Fitting a small helical binder to a Flavobacterium thioredoxin family protein

The site on this thioredoxin family protein from Flavobacterium posed a problem of mixed chemistry. Leucines, isoleucines and aromatic rings lay among arginines, lysines and acidic side chains, so a 69-residue minibinder had to cover greasy surface while accommodating the charges around it. Nothing was measured here: every structure and outcome came from computational prediction.

Target sequence: MKTIIAQSLLKSIPYSEYRKRITELLLQNKSTGNEQSDDLLQYSKLNDTRMNRLDKTIRIEEKVLKSFNSLKKKYYWLVISESWCGDAAQLIPVFNKIANESESIELRLIFRDENEALMNLFLTNGSKSIPKIIILEKETMQLKGSWGLDPRAQ

Starting binder sequence: DDEEDDELFQRVVNLLLDFDFFGENEEEYRRALREFARYRRRRGDSSDDDDIPRAFLFIYQAIRDDLED

Here is the predicted structure of the unmutated complex.
Amino acid sequence: MKTIIAQSLLKSIPYSEYRKRITELLLQNKSTGNEQSDDLLQYSKLNDTRMNRLDKTIRIEEKVLKSFNSLKKKYYWLVISESWCGDAAQLIPVFNKIANESESIELRLIFRDENEALMNLFLTNGSKSIPKIIILEKETMQLKGSWGLDPRAQ
Amino acid sequence: DDEEDDELFQRVVNLLLDFDFFGENEEEYRRALREFARYRRRRGDSSDDDDIPRAFLFIYQAIRDDLED
Repeated sequence: MKTIIAQSLLKSIPYSEYRKRITELLLQNKSTGNEQSDDLLQYSKLNDTRMNRLDKTIRIEEKVLKSFNSLKKKYYWLVISESWCGDAAQLIPVFNKIANESESIELRLIFRDENEALMNLFLTNGSKSIPKIIILEKETMQLKGSWGLDPRAQ
Repeated sequence: DDEEDDELFQRVVNLLLDFDFFGENEEEYRRALREFARYRRRRGDSSDDDDIPRAFLFIYQAIRDDLED
């Protein structure tokens, strides 16, 4: 488990590179991931627009930032995602705003279909559900927890 | 319209990240869930209404021992 997570962190990218890869693929009429379809492309286009809008409009209140800046430990927030995932497009810009304004939080992104070993460690009820959020303490690499959508809760 | 949606989303996000809330006030958390569900419906999203708020609760739970303790 620790080896796969550590290798995944080495392959992970910051938010700016995550957005750049998505935008470059959209210029080629592609979405991220192994499957290419008109539906996934359309979702990826809508999501890119949504993330652009959220980048401009999200404001994190000072009280909230004080909580994150009071943390004594440092953390990775490792997020497994794909460009076509609407919930990821809503969450990740929020996480980016927090990470940019906190010394304690480092946001890292990784694509699901390029990283099956990591995805298989963090299945949600046997499903490769995304977005998947994995929180690690940096100094120890201790897994603090993971969360993903539960498709059976719908 | 879009500006109203942006403002609603920001209020909901900041409510859900107000970690003083989670220790003492489950009713405020449930109100945030209802506001987020309303936001999602106005945008036409039909996914699980509380999936994203649960992500914020998870973040709190993952770091709560480092908050003030």

A script chose the swaps, all of them in the binder. Each variant was built from the running best, initially the starting design, and compared with it.

The first variant, Asp48Asn, changed a loop residue that only grazed the target's Ala153. Its predicted effect on binding was neutral. Asparagine settled more firmly against Ala153, but neither that contact nor the missing charge seemed to matter much.

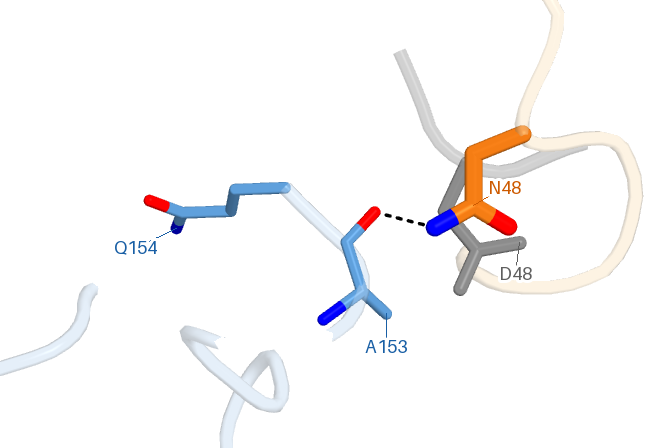
Asp48Asn near target Ala153 and Gln154, with the old side chain in gray, the new one in orange and target residues in blue. The close-ups each come from a single predicted structure, whose polar contacts are dashed; the text counts only contacts that most of the models share.

Phe19Ile replaced a ring in the first helix that rested against the target's Phe68. It was predicted to leave a poorer binder. Isoleucine found no consistent partner, probably because it lacked the ring's reach, and the binder's Asp2 and Phe9 also lost contacts.

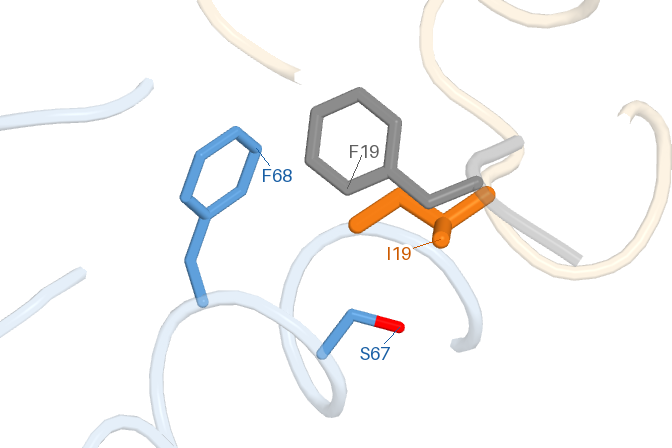
Phe19Ile beside target Ser67 and Phe68.

Ala62Asp altered the third helix, where a methyl group met the target's Ile135. With this swap, the running best was expected to remain much the stronger binder. The variant could not be placed reliably on the target. A likely cause was the cost of stripping water from a carboxylate and pressing it against hydrocarbon.

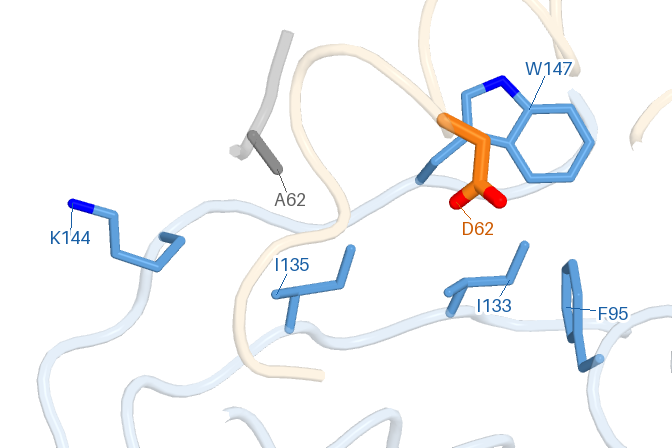
Ala62Asp laid onto the earlier design's pose, near target Ile133, Ile135 and Trp147.

Next door, Ile63Ala shortened a side chain that touched the target's Phe68, Leu71 and Tyr75. The prediction marked it as a far worse binder. Alanine reached only Phe68, and the binder's Ala62 lost touch with target Ile135. The isoleucine had apparently filled a hydrophobic hollow that a methyl could not.

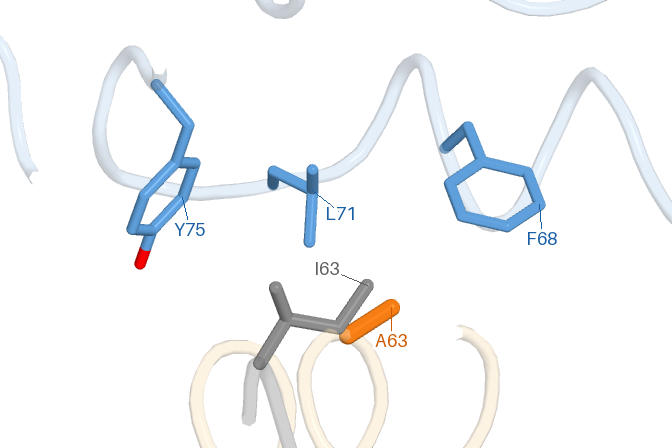
Ile63Ala with target Phe68, Leu71 and Tyr75.

Asp48Ser returned to the loop aspartate that brushed the target's Ala153. In the model, it appeared to bind no better or worse. Serine made the same faint contact, and a close approach between like charges, binder Asp51 and target Asp87, disappeared without evident benefit. Position 48 seemed indifferent among these small polar residues.

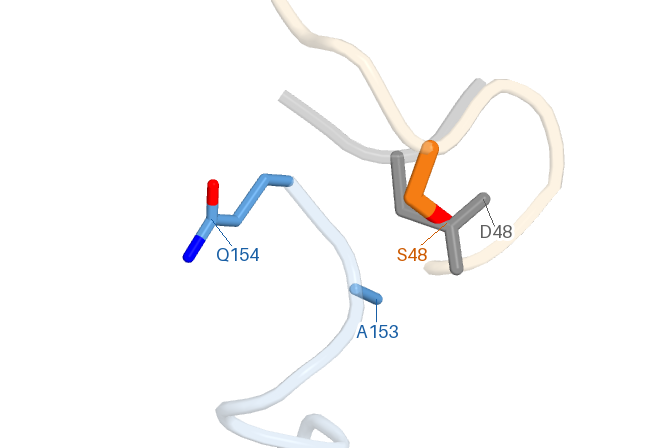
Asp48Ser near target Ala153 and Gln154.

Tyr39Ala removed a second-helix side chain that hydrogen-bonded to the target's Gln90. The computed effect on binding was a reduction. Alanine had no lasting contact, and although the binder's Arg40 took up a bond to Gln90, the first helix lost contacts with target Arg53, Thr57 and Ile58. The tyrosine may have helped position the helices as well as supplying a bond.

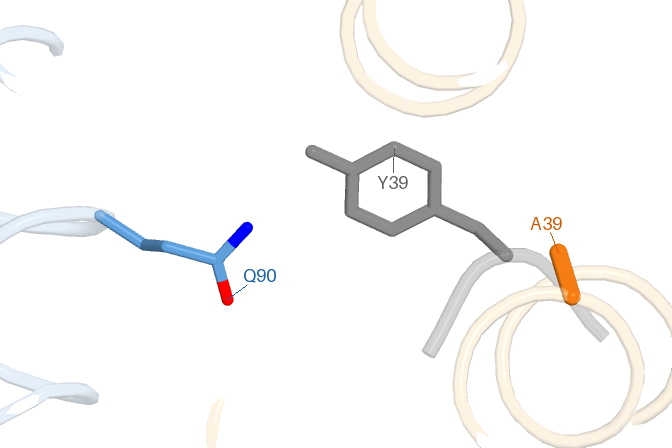
Tyr39Ala beside target Gln90.

Ala55Arg changed a third-helix residue nestled against the target's Leu91 and Trp147. Against the running best, it was predicted to leave a much poorer binder. No trustworthy arrangement of the complex emerged. As at position 62, a snug nonpolar spot probably could not accept a larger, charged group.

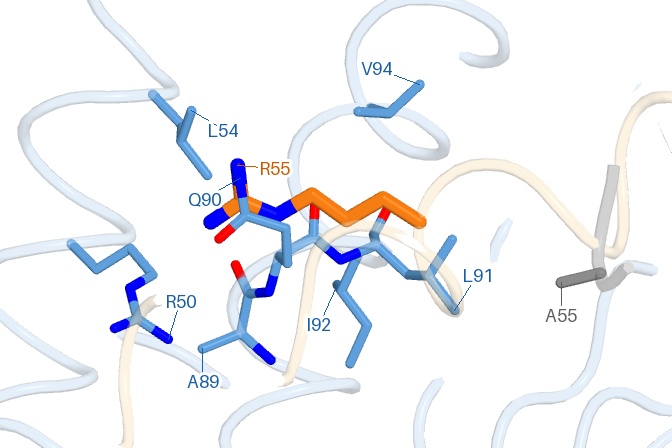
Ala55Arg laid onto the earlier design's pose, near target Gln90, Leu91 and Val94.

Asp66Ser came in the loop after the third helix. The aspartate lay along the target's Leu71, Lys72, Lys73 and Tyr75, hydrogen-bonding to the backbone of both lysines and to the tyrosine. If this swap went ahead, the running best was expected to outperform it by a wide margin. The variant's position was left uncertain, suggesting that a short hydroxyl could not sustain the carboxylate's network.

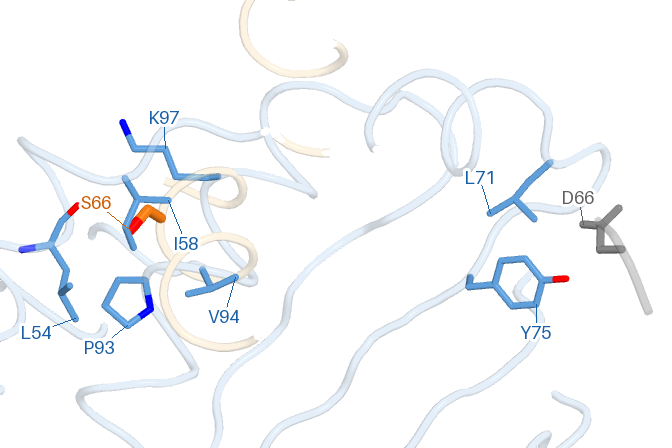
Asp66Ser laid onto the earlier design's pose, with target residues including Leu71 and Tyr75.

Ile63Gly removed the whole side chain that had met the target's Phe68, Leu71 and Tyr75. The prediction again read as a far worse binder, this time without a dependable bound structure. Glycine would have left the hollow emptier than alanine did, and its flexibility may also have loosened the helix.

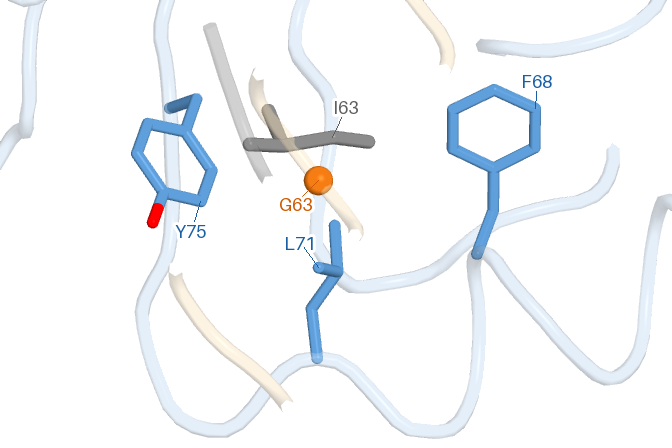
Ile63Gly with target Phe68, Leu71 and Tyr75.

Asp2Gln+Phe9Met+Asp66Phe changed separate parts of the interface together. Asp2 had touched the target's Arg53, Phe9 had lain among target Leu54, Ile58, Gln90 and Val94, and Asp66 had held the hydrogen bonds just described. In the model, the combination appeared much worse at binding, and it had no convincing placement. Losing the aspartate at 66 was a plausible cause, given the serine result, but the swaps could not be separated.

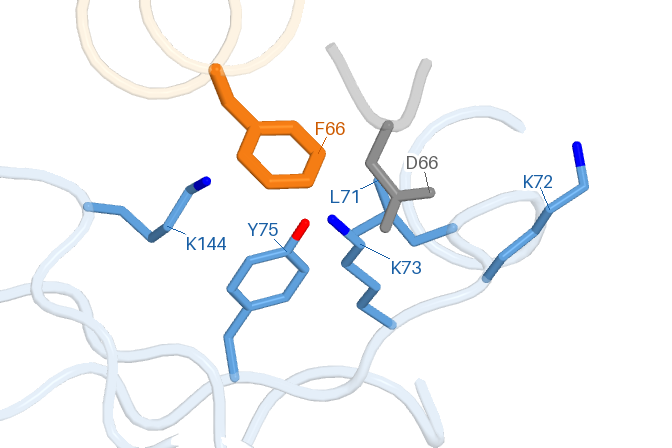
Asp66Phe laid onto the earlier design's pose, near target Lys72, Lys73 and Tyr75.

Asp18Ile replaced a first-helix aspartate that formed a salt bridge with the target's Lys63. The predicted effect on binding was a large improvement, and this variant became the running best. Isoleucine lay against target Glu61, Lys63 and Val64, while binder Leu17 gained target Ile60 and binder Phe21 gained target Ser67. The binder's Phe19 lost its contact with Phe68, so that contact was dispensable in this setting. Exposed salt bridges compete with water, and covering valine and the carbon stems of charged residues was probably worth more.

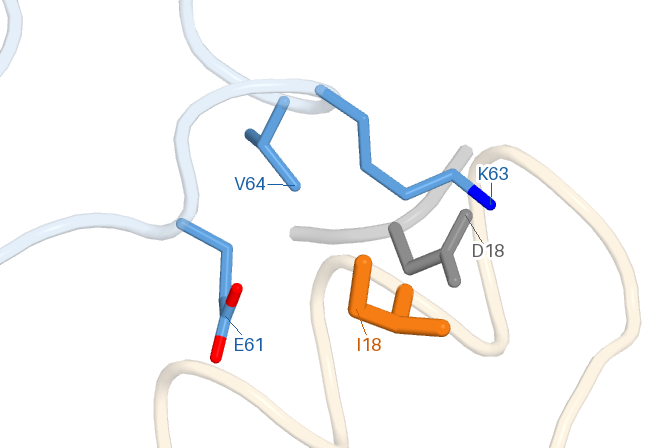
Asp18Ile with target Glu61, Lys63 and Val64.

Asp2Glu lengthened an acid that now formed a salt bridge with the target's Arg53. It was predicted to leave binding essentially unchanged, and the running best stayed. Glutamate paired with target Arg50 as well as Arg53, but an extra charge pair at an exposed helix end apparently added little.

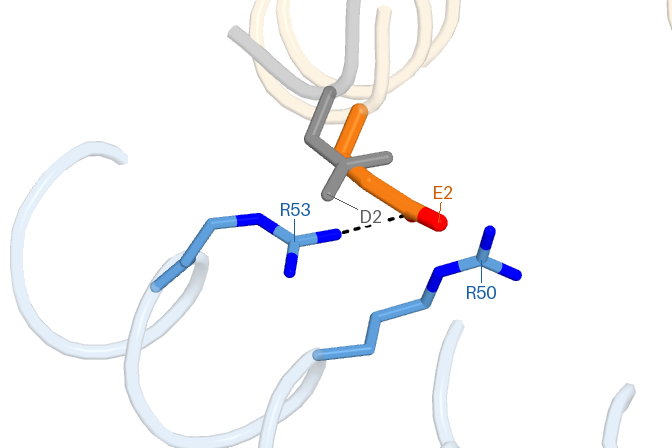
Asp2Glu with target Arg50 and Arg53.

In Asp5Leu+Ser47Gly+Ile52Val, the old Asp5 had no regular partner, Ser47 hydrogen-bonded to the target's Asp87, and Ile52 only skimmed target Gln90 and Leu91. With these swaps, the running best was expected to be outperformed, and all three were carried forward. Val52 sat against target Leu91 and Leu149, while Leu5 grazed target Arg50 and Gly47 grazed target Arg152. The binder's Asp6 gained a salt bridge to Arg50 as Asp2 let go of Arg53. Closer hydrophobic fit may have helped, though no single swap could take the credit.

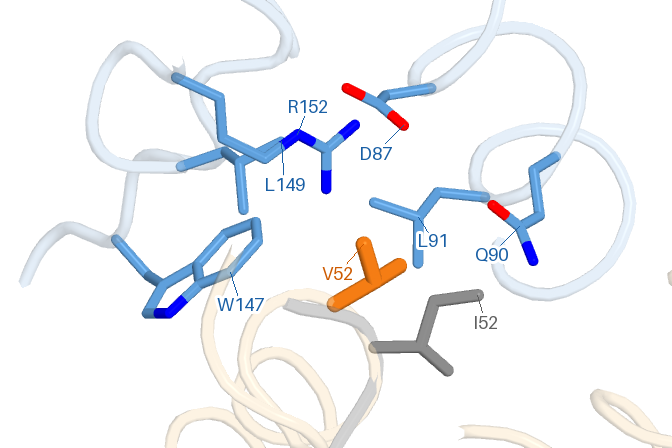
Ile52Val among target Gln90, Leu91, Trp147 and Leu149.

Asn14Thr changed a first-helix amide that hydrogen-bonded to the backbone of the target's Arg59 and Glu61. The prediction labelled it a far worse binder. Threonine still touched Glu61 but made neither bond. Asparagine can donate and accept at the tip of its side chain, a geometry the shorter threonine probably could not reproduce.

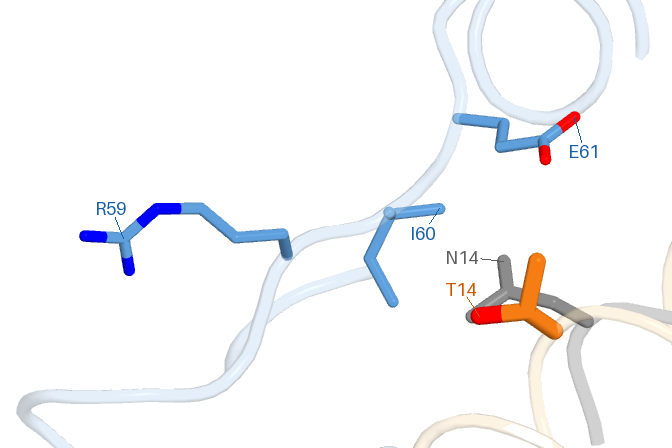
Asn14Thr beside target Arg59, Ile60 and Glu61.

Glu3Asp+Phe22Ile+Arg54Lys altered residues that, respectively, leaned on the target's Arg53, leaned on its Lys63 and brushed its Trp147. In the model, the trio appeared to bind much less well. Each replacement kept its partner, with Asp3 forming a salt bridge, but binder Phe21 lost target Val64 and binder Val52 lost target Leu149. Other contacts were gained, and the changes did not clearly explain the size of the drop.

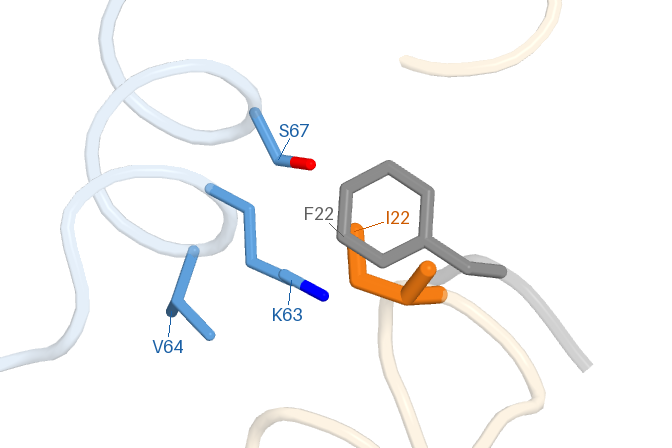
Phe22Ile near target Lys63, Val64 and Ser67.

Phe22Glu changed only the ring that lay against the target's Lys63. The computed effect on binding was a large reduction. Glutamate still touched the lysine but formed no salt bridge, and binder Phe21 again lost target Val64. Since both variants lacking Phe22 shared that loss, the ring may have supported its neighbor in a way that neither replacement could.

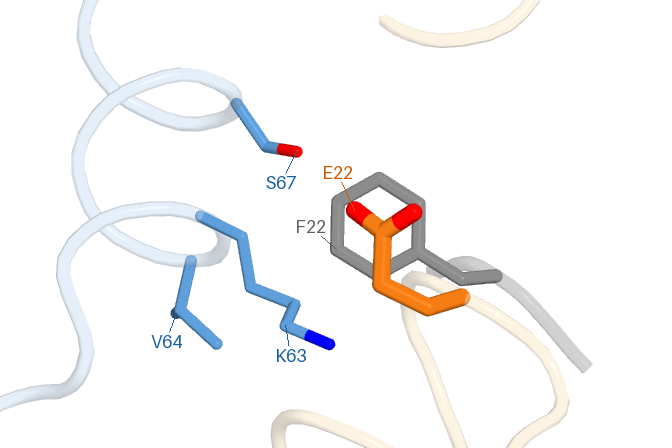
Phe22Glu near target Lys63, Val64 and Ser67.

The best design overall carried Asp5Leu+Asp18Ile+Ser47Gly+Ile52Val. It was predicted to bind far better than the starting design, with a confidently modelled interface.

Final binder sequence: DDEELDELFQRVVNLLLIFDFFGENEEEYRRALREFARYRRRRGDSGDDDDVPRAFLFIYQAIRDDLED

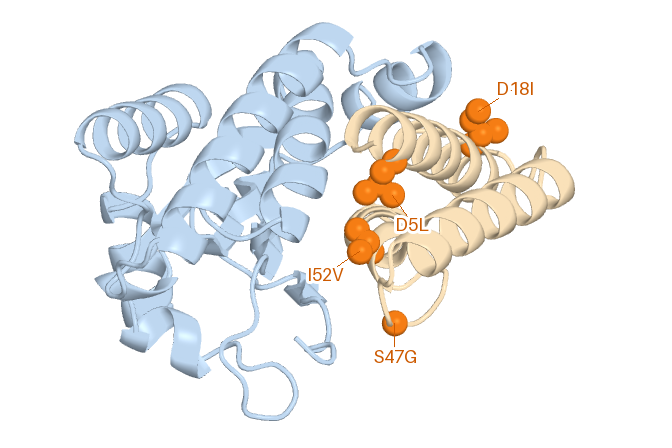
The final complex, with the target in pale blue, the binder in pale orange and side chains that differ from the start as orange spheres.

The predictions favored a hydrophobic third helix with closely matched side-chain sizes: alanine at binder positions 55 and 62, against target Trp147 and Ile135, and a full isoleucine at 63, against target Leu71 and Tyr75. The binder's Phe56, Phe58 and Ile59 filled out that face, though they were never varied. On the first helix, the predictions preferred isoleucine at 18 and phenylalanine at 22, both beside target Lys63. Phe19 and Tyr39 also fared better than their replacements, although neither held a steady contact in the final complex.

The favored polar residues were those that met the target's backbone: binder Asn14 at target Arg59 and Glu61, and binder Asp66 near target Lys72 and Tyr75. Conservative swaps at binder positions 2 and 48 made little predicted difference. The results argued against putting bulk and charge at the alanine positions, shrinking Ile63, giving up those hydrogen bonds, or assuming that a lysine on the target called for an acid on the binder.